# Designing an antibody Fv against a Vibrio PilZ domain-containing protein

Target sequence: MGHSISTQTRQYYRLRYPKTERPRIKAWGQQFPVTEISEKGLRLLFSSEVKVGRGTEVEGVVILSSGESVEIKGEVLRLDGAELVIKLAEGPSLKHMTAEQIRIRKKYPGFFDSIKTKNESNRQAD

Starting Fv, numbered sequentially along each chain: VH: EVQLLESGGGLVQPGGSLRLSCAASGFLLSDSDISWVRQAPGKGLEWVSAIWLGGGLTYYADSVKGRFTISRDNSKNTLYLQMNSLRAEDTAVYYCAKEGNNGDYWGQGTLVTVSS VL: DIQMTQSPSSLSASVGDRVTITCRASQSVHPFLNWYQQKPGKAPKLLIYATPNLVSGVPSRFSGSGSGTDFTLTISSLQPEDFATYYCQQVKSLPRFTFGQGTKVEIK

Folding the sequences together gives this model.
Amino acid sequence: MGHSISTQTRQYYRLRYPKTERPRIKAWGQQFPVTEISEKGLRLLFSSEVKVGRGTEVEGVVILSSGESVEIKGEVLRLDGAELVIKLAEGPSLKHMTAEQIRIRKKYPGFFDSIKTKNESNRQAD
Amino acid sequence: EVQLLESGGGLVQPGGSLRLSCAASGFLLSDSDISWVRQAPGKGLEWVSAIWLGGGLTYYADSVKGRFTISRDNSKNTLYLQMNSLRAEDTAVYYCAKEGNNGDYWGQGTLVTVSS
Amino acid sequence: DIQMTQSPSSLSASVGDRVTITCRASQSVHPFLNWYQQKPGKAPKLLIYATPNLVSGVPSRFSGSGSGTDFTLTISSLQPEDFATYYCQQVKSLPRFTFGQGTKVEIK
């Protein structure tokens, strides 16, 4: 049996915001709450009557909780319930993501632990 | 009722300065995206400057960058445009406009004339 | 910046006529294209947002359509109060939500 050569896959941390800490994105002449962000992805609450489909281009700016602005560019992948899922070609850096995680963890120290416990419980139930 | 009221326009010589005000009522300026848009006599609309996302972002058209400064005073619910080093091509009616989901609101405009 | 080009620059029409105004963007902006009406001495007024969506209170004789880079505003039966200048605006690309140069609709 040959040895497979594993490709080192880079994983991008996905930060899910507490409801009260959601940043705003300015895009398409409107503002939307951001529910989740990573270096390669973004989810926003899309309450507009405008219909957007897969492949619709997004250019926007997010103000992170630090006050720092991040320009984003990407395209819509799908609407998942009330959340529009966006794949980013340009997004937050690792430094941005680290700072956001630290700030949310400091302000909501148990928030990520409750998410982690749920995920572990679901895995074990299999 | 949402209202925007511009003031501070007038006649000024080239190289001079003016500060425009936009008094907002019926909504919180701190929660809103607001732009300055100008219209030279007999010409179309030109976007000039914006303050977005609770003041975290300011933007300027290339034609005014370095000369104009957008700002706001949330305690007075008023937006400002400080215009320095004015040129004849800055002559226009200046509007403030509130951007919103599925709608907008505009003031009546204030005339700035830059002339020798 | 995305350049917005309107056509025609002006037109003359009679009450009851069907009027069509076009707007072309230098790159795709669909569906994020707005239309404004401006009467002399007045501020612009938003008529249509995000291509076909009428602002509340705008008469149904106004309609917007288009895709990609090409958009149209149609007035199905021109009324006396519709004589004005019309502007398109793209709201897809930052930082500047650019306007077209305008189309003046005049009485014939």

All structures and binding outcomes here are computed, and none has been measured.

## Variant 1

What does heavy-chain Trp52→Phe + Asn101→Leu, with light-chain His30→Tyr, do to the starting design?

Prediction: The modelled interface improves, and this variant becomes the baseline. Heavy-chain Phe52 packs against target Lys26 as tryptophan did, while Leu101 gives up asparagine's contact with target Gln30. Neither histidine nor tyrosine at light-chain 30 makes lasting contact. These contacts do not explain the gain.

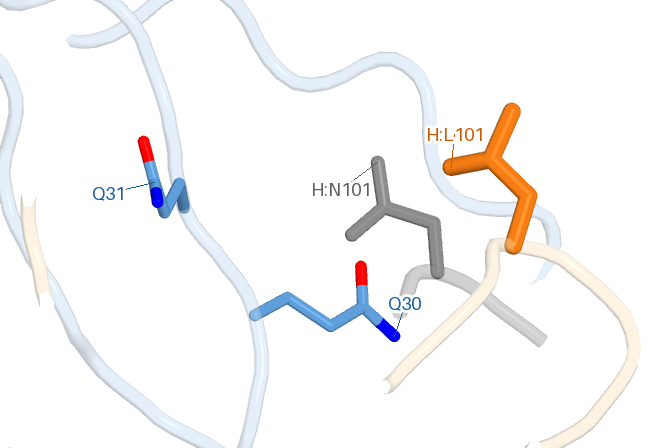
Heavy-chain Asn101→Leu beside target Gln30 and Gln31, with the old side chain gray, the new one orange and target residues blue. Here and below, any dashes link polar atoms that lie close in one sampled model; the text counts only contacts that most of the models share.

## Variant 2

How does heavy-chain Leu57→Val + Gly100→Asp compare with the baseline?

Prediction: It is predicted to bind better, and both mutations are kept. The shorter Val57 still reaches target Val61 and Ile63, and position 100 still has no stable contact. Heavy-chain Leu53 gains target Val61 and light-chain Phe32 gains target Val50. This added hydrophobic packing may outweigh losses elsewhere, including a backbone hydrogen bond to target Gly29.

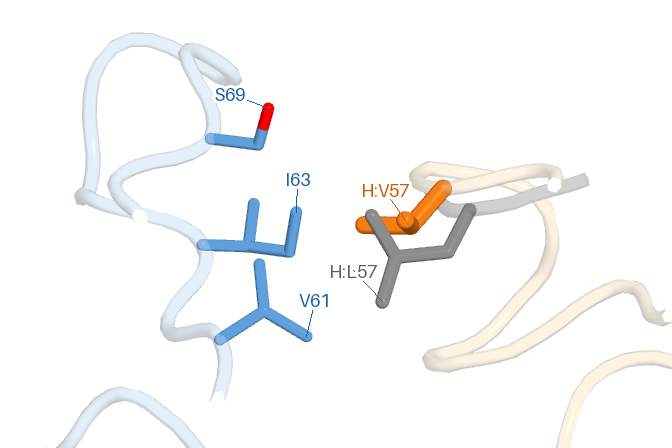
Heavy-chain Leu57→Val near target Val61, Ile63 and Ser69.

## Variant 3

What follows from heavy-chain Ser32→Phe + Asp33→Ser?

Prediction: Binding is expected to weaken sharply, with no reliable pose, so the baseline stays. In CDR-H1, Ser32 only grazed target Gln31, but Asp33 hydrogen-bonded to it and formed a salt bridge with target Lys26. Losing that charge is a likely cause, though the bulky phenylalanine may contribute.

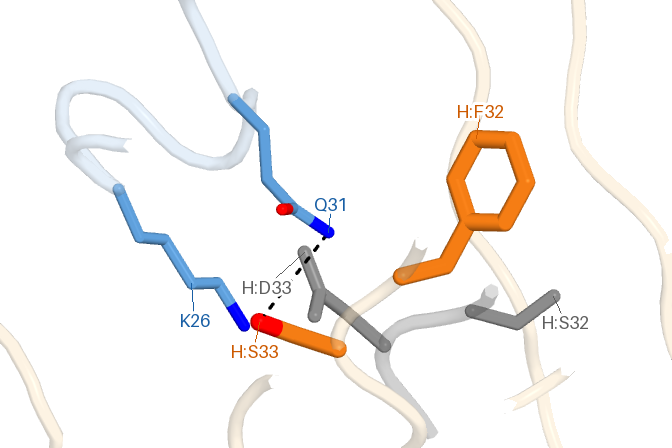
Heavy-chain Ser32→Phe + Asp33→Ser with target Lys26 and Gln31.

## Variant 4

How does light-chain Val91→Leu + Leu94→Phe fare?

Prediction: This CDR-L3 pair is predicted to strengthen binding and joins the baseline. Leu91 keeps target Trp28 and also packs against Gly29. Phe94 retains target Gly60 and Val61, leaves Lys26, and adds packing and a backbone hydrogen bond to Glu59. Light-chain Ser93 loses its hydrogen bond to target Glu59, while heavy-chain Tyr59 gains one to target Glu71. The larger side chains may cover the small glycines more fully.

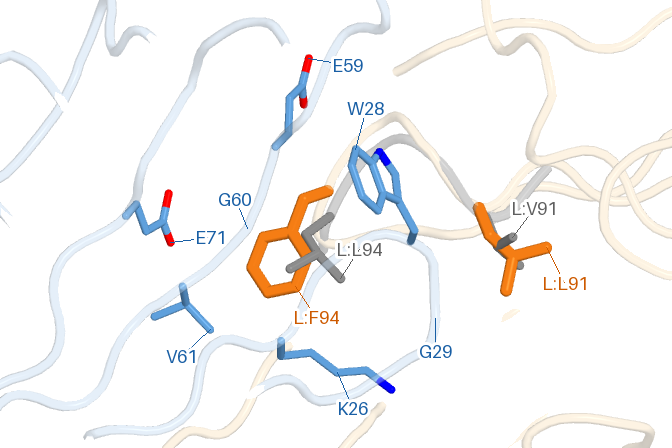
Light-chain Val91→Leu + Leu94→Phe with target Trp28, Gly29, Glu59, Gly60 and Val61.

## Variant 5

What is the effect of heavy-chain Asp33→Glu + Leu101→Ile?

Prediction: The modelled interface deteriorates badly, and the pair is dropped. Glu33 preserves the salt bridge to target Lys26 but loses both packing and hydrogen bonding with Gln31. Ile101 touches target Gln30, as Leu101 does in the current baseline. Aspartate's length may therefore matter as well as its charge, although isoleucine's branching could also hurt.

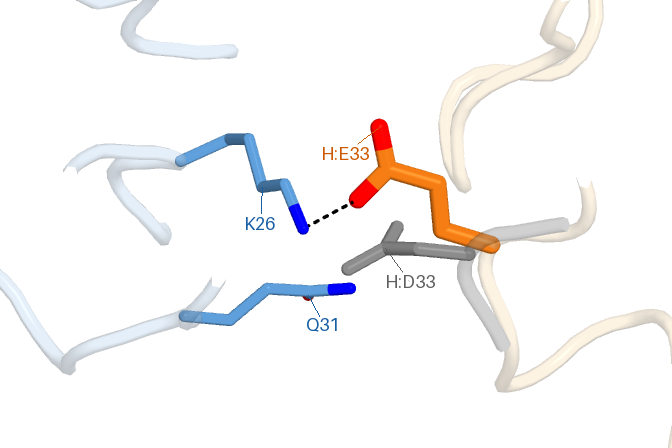
Heavy-chain Asp33→Glu with target Lys26 and Gln31.

## Variant 6

What happens with heavy-chain Leu28→Thr + Leu53→Phe?

Prediction: The mutations are predicted to be tolerated without clear benefit, so neither is kept. Position 28 makes no lasting contact either way. In CDR-H2, Phe53 keeps target Arg24, Lys26, Gln31 and Ile63 and trades Val61 for Ile25, suggesting that this patch has room for a ring.

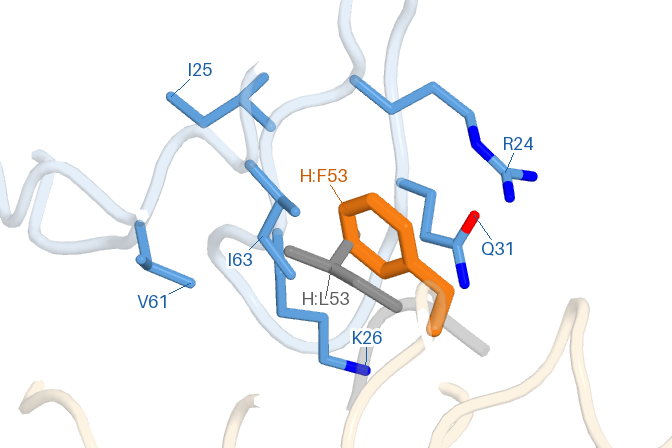
Heavy-chain Leu53→Phe among target Arg24, Ile25, Lys26, Gln31, Val61 and Ile63.

## Variant 7

How does heavy-chain Leu53→Phe fare with light-chain Lys92→Phe + Ser93→Arg?

Prediction: It is predicted to bind worse, and the baseline holds. Light-chain Phe92 still touches target Glu57 and Glu59 but cannot form lysine's salt bridges to them. Arg93 bridges to target Glu59, which serine only brushed, but may not replace both. Heavy-chain Phe53 loses target Val61, and the hydrogen bond to target Glu71 also disappears.

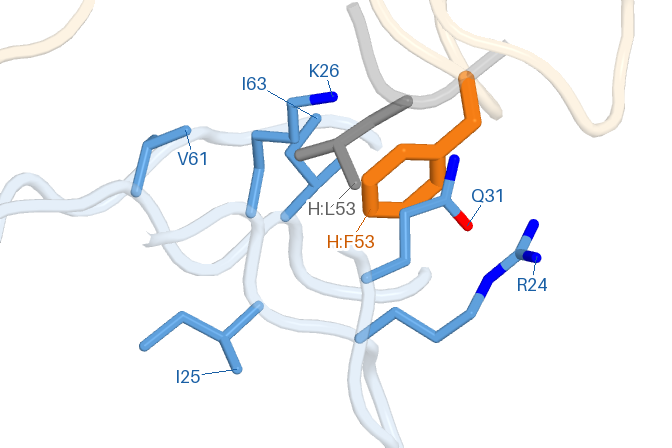
Heavy-chain Leu53→Phe with target Arg24, Lys26, Gln31, Val61 and Ile63.

## Variant 8

What does heavy-chain Glu99→Lys + Leu101→Ile do?

Prediction: It is expected to hurt greatly, yields no dependable pose, and is discarded. In CDR-H3, Glu99 formed a salt bridge with target Lys26, and Leu101 lay against target Gln30. A lysine facing a lysine probably turns attraction into repulsion. However, Ile101 also appeared in variant 5 and may share responsibility.

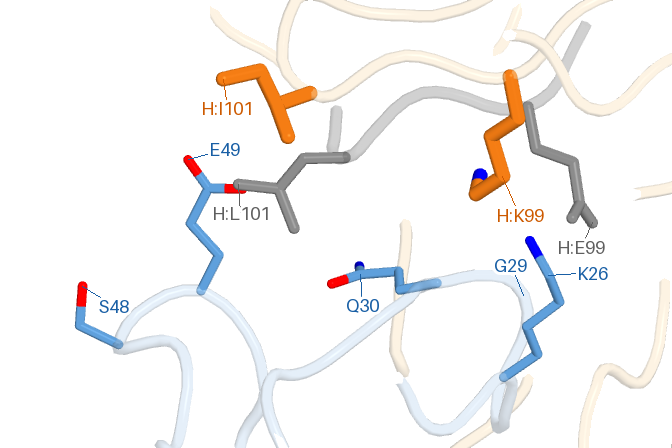
Heavy-chain Glu99→Lys + Leu101→Ile near target Lys26, Gly29 and Gln30.

## Variant 9

What comes of heavy-chain Leu53→Phe with light-chain Pro31→Leu + Lys92→Phe?

Prediction: Binding is predicted to be much weaker, so the baseline remains. Light-chain Phe92 packs against target Trp28 and Glu57, with both salt bridges gone. Leu31 keeps proline's contact with target Val50 but may loosen CDR-L1. Heavy-chain Phe53 loses target Lys26 and Val61.

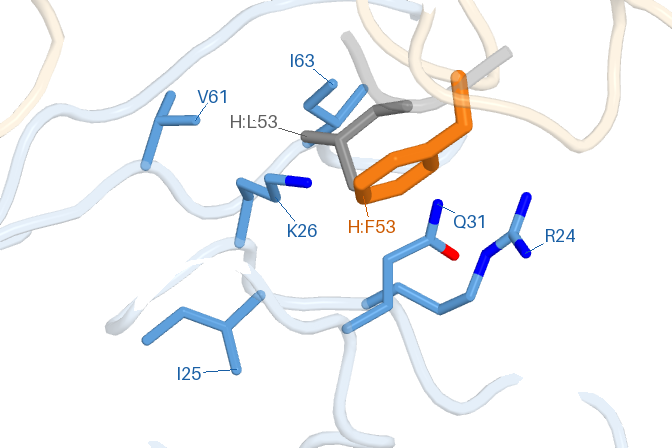
Heavy-chain Leu53→Phe beside target Arg24, Lys26, Gln31, Val61 and Ile63.

## Variant 10

How does the interface respond to heavy-chain Phe52→Trp + Tyr59→Phe, with light-chain Ser93→Tyr?

Prediction: These mutations are predicted to weaken binding and are not kept. Heavy-chain Trp52 keeps target Lys26 and adds Val61, but Phe59 lacks the hydroxyl that bonded to target Glu71. Light-chain Tyr93 hydrogen-bonds to target Glu57 and packs against Glu59, while light-chain Lys92 and Phe94 lose their polar links to that Glu59. The polar losses may outweigh the gains.

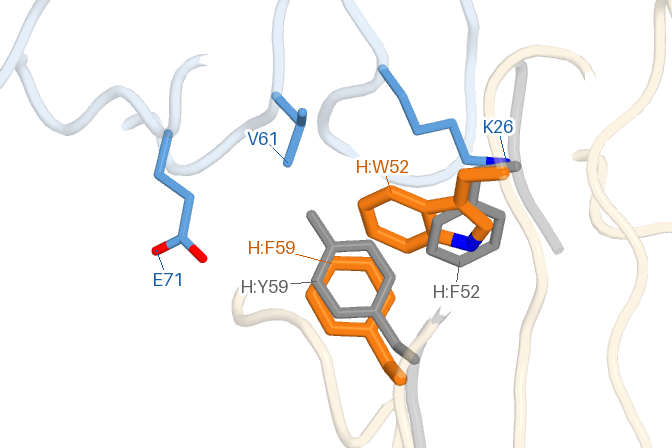
Heavy-chain Phe52→Trp + Tyr59→Phe with target Lys26, Val61 and Glu71.

## Variant 11

What results from heavy-chain Leu53→Phe + light-chain Arg96→Tyr?

Prediction: Binding is expected to stay about the same, and the baseline is retained. Light-chain Tyr96 packs against target Lys26, Ala27 and Gly29, whereas arginine had no stable contact. Heavy-chain Phe53 loses target Lys26 and Val61, and the hydrogen bond to target Glu71 goes. Gains and losses may cancel.

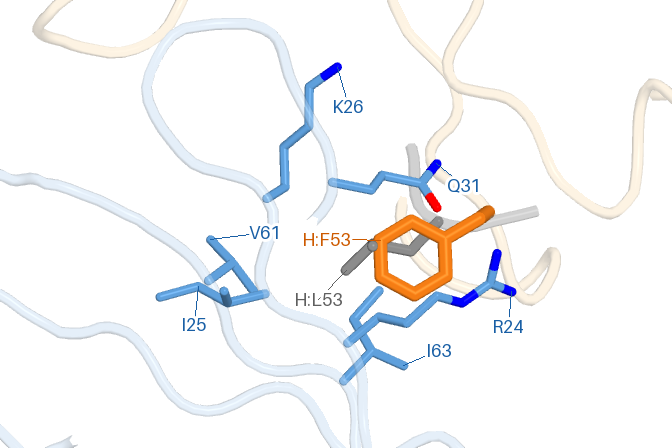
Heavy-chain Leu53→Phe near target Arg24, Lys26, Gln31, Val61 and Ile63.

## Variant 12

What does light-chain Pro31→Leu + Lys92→Phe do by itself?

Prediction: The pair is predicted to be highly damaging and is dropped. Leu31 still touches target Val50, and Phe92 again replaces the salt bridges to target Glu57 and Glu59 with packing on Trp28 and Glu57. The decline in variant 9 therefore does not require heavy-chain Phe53, though the two light-chain effects remain unseparated.

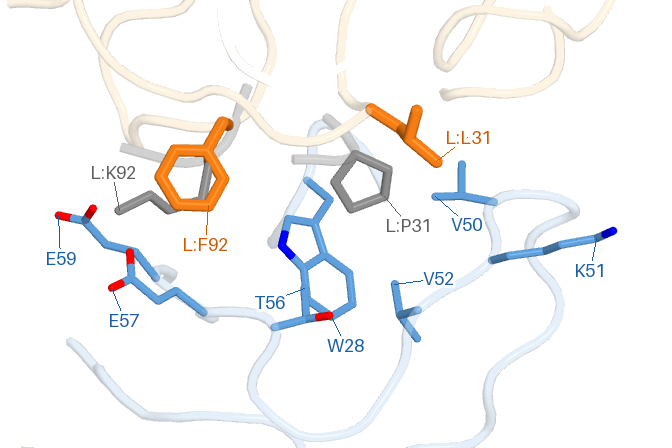
Light-chain Pro31→Leu + Lys92→Phe with target Trp28, Val50, Glu57 and Glu59.

## Variant 13

How does heavy-chain Phe52→Gln fare with light-chain Tyr49→Phe + Phe94→Leu?

Prediction: It is predicted to bind far worse, with no trustworthy pose, so the baseline stands. Heavy-chain Phe52 lay against target Lys26, light-chain Tyr49 against target Val50, and light-chain Phe94 across target Glu59 to Val61. Leu94 was accommodated in earlier baselines, so losing the ring at 52 or the hydroxyl at 49 may matter more.

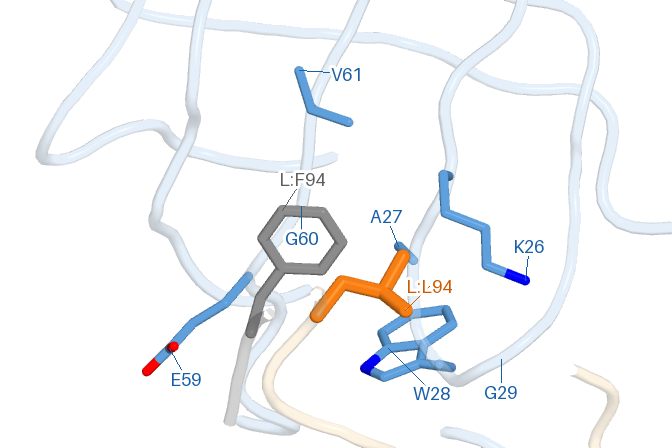
Light-chain Phe94→Leu, laid onto the baseline pose, with target Lys26, Glu59, Gly60 and Val61.

## Variant 14

What follows from heavy-chain Gly56→Asp with light-chain Pro31→Tyr + Phe94→Tyr?

Prediction: The modelled interface deteriorates severely, no convincing pose emerges, and the mutations are discarded. Heavy-chain Gly56 skimmed target Ile63, light-chain Pro31 met target Val50, and light-chain Phe94 covered target Gly60 and Val61. Each replacement adds bulk and a polar group beside nonpolar surface, so any could be responsible.

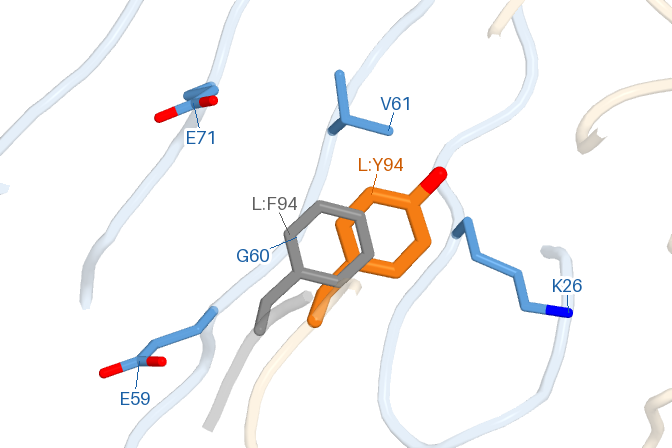
Light-chain Phe94→Tyr with target Glu59, Gly60, Val61 and Glu71.

## The final design and what the target wants

Variant 4 is the best overall and is predicted to bind far better than the start. It carries heavy-chain Trp52→Phe + Leu57→Val + Gly100→Asp + Asn101→Leu and light-chain His30→Tyr + Val91→Leu + Leu94→Phe.

Final sequence: VH: EVQLLESGGGLVQPGGSLRLSCAASGFLLSDSDISWVRQAPGKGLEWVSAIFLGGGVTYYADSVKGRFTISRDNSKNTLYLQMNSLRAEDTAVYYCAKEDLNGDYWGQGTLVTVSS VL: DIQMTQSPSSLSASVGDRVTITCRASQSVYPFLNWYQQKPGKAPKLLIYATPNLVSGVPSRFSGSGSGTDFTLTISSLQPEDFATYYCQQLKSFPRFTFGQGTKVEIK

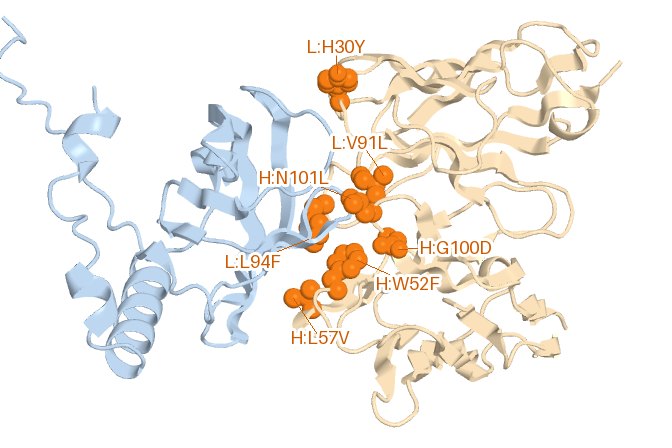
The final complex, with the target pale blue, the binder pale orange and side chains that differ from the start as orange spheres.

The predictions favor matched charges: heavy-chain Asp33 and Glu99 around target Lys26, and light-chain Lys92 between target Glu57 and Glu59. They also favor hydrogen bonds from heavy-chain Asp33 to target Gln31 and from heavy-chain Tyr59 to target Glu71.

For packing, they favor an aromatic ring at heavy-chain 52 against target Lys26, and hydrophobic side chains at heavy-chain 53 and 57 near target Val61 and Ile63. Light-chain Leu91 and Phe94 suit the target's two glycine patches, while light-chain Pro31, Phe32 and Tyr49 surround target Val50.

They disfavor removing or reversing those charges, lengthening heavy-chain Asp33, putting isoleucine at heavy-chain 101 and replacing light-chain Pro31. Every mutation was tested in combination, so these single-position preferences remain inferences.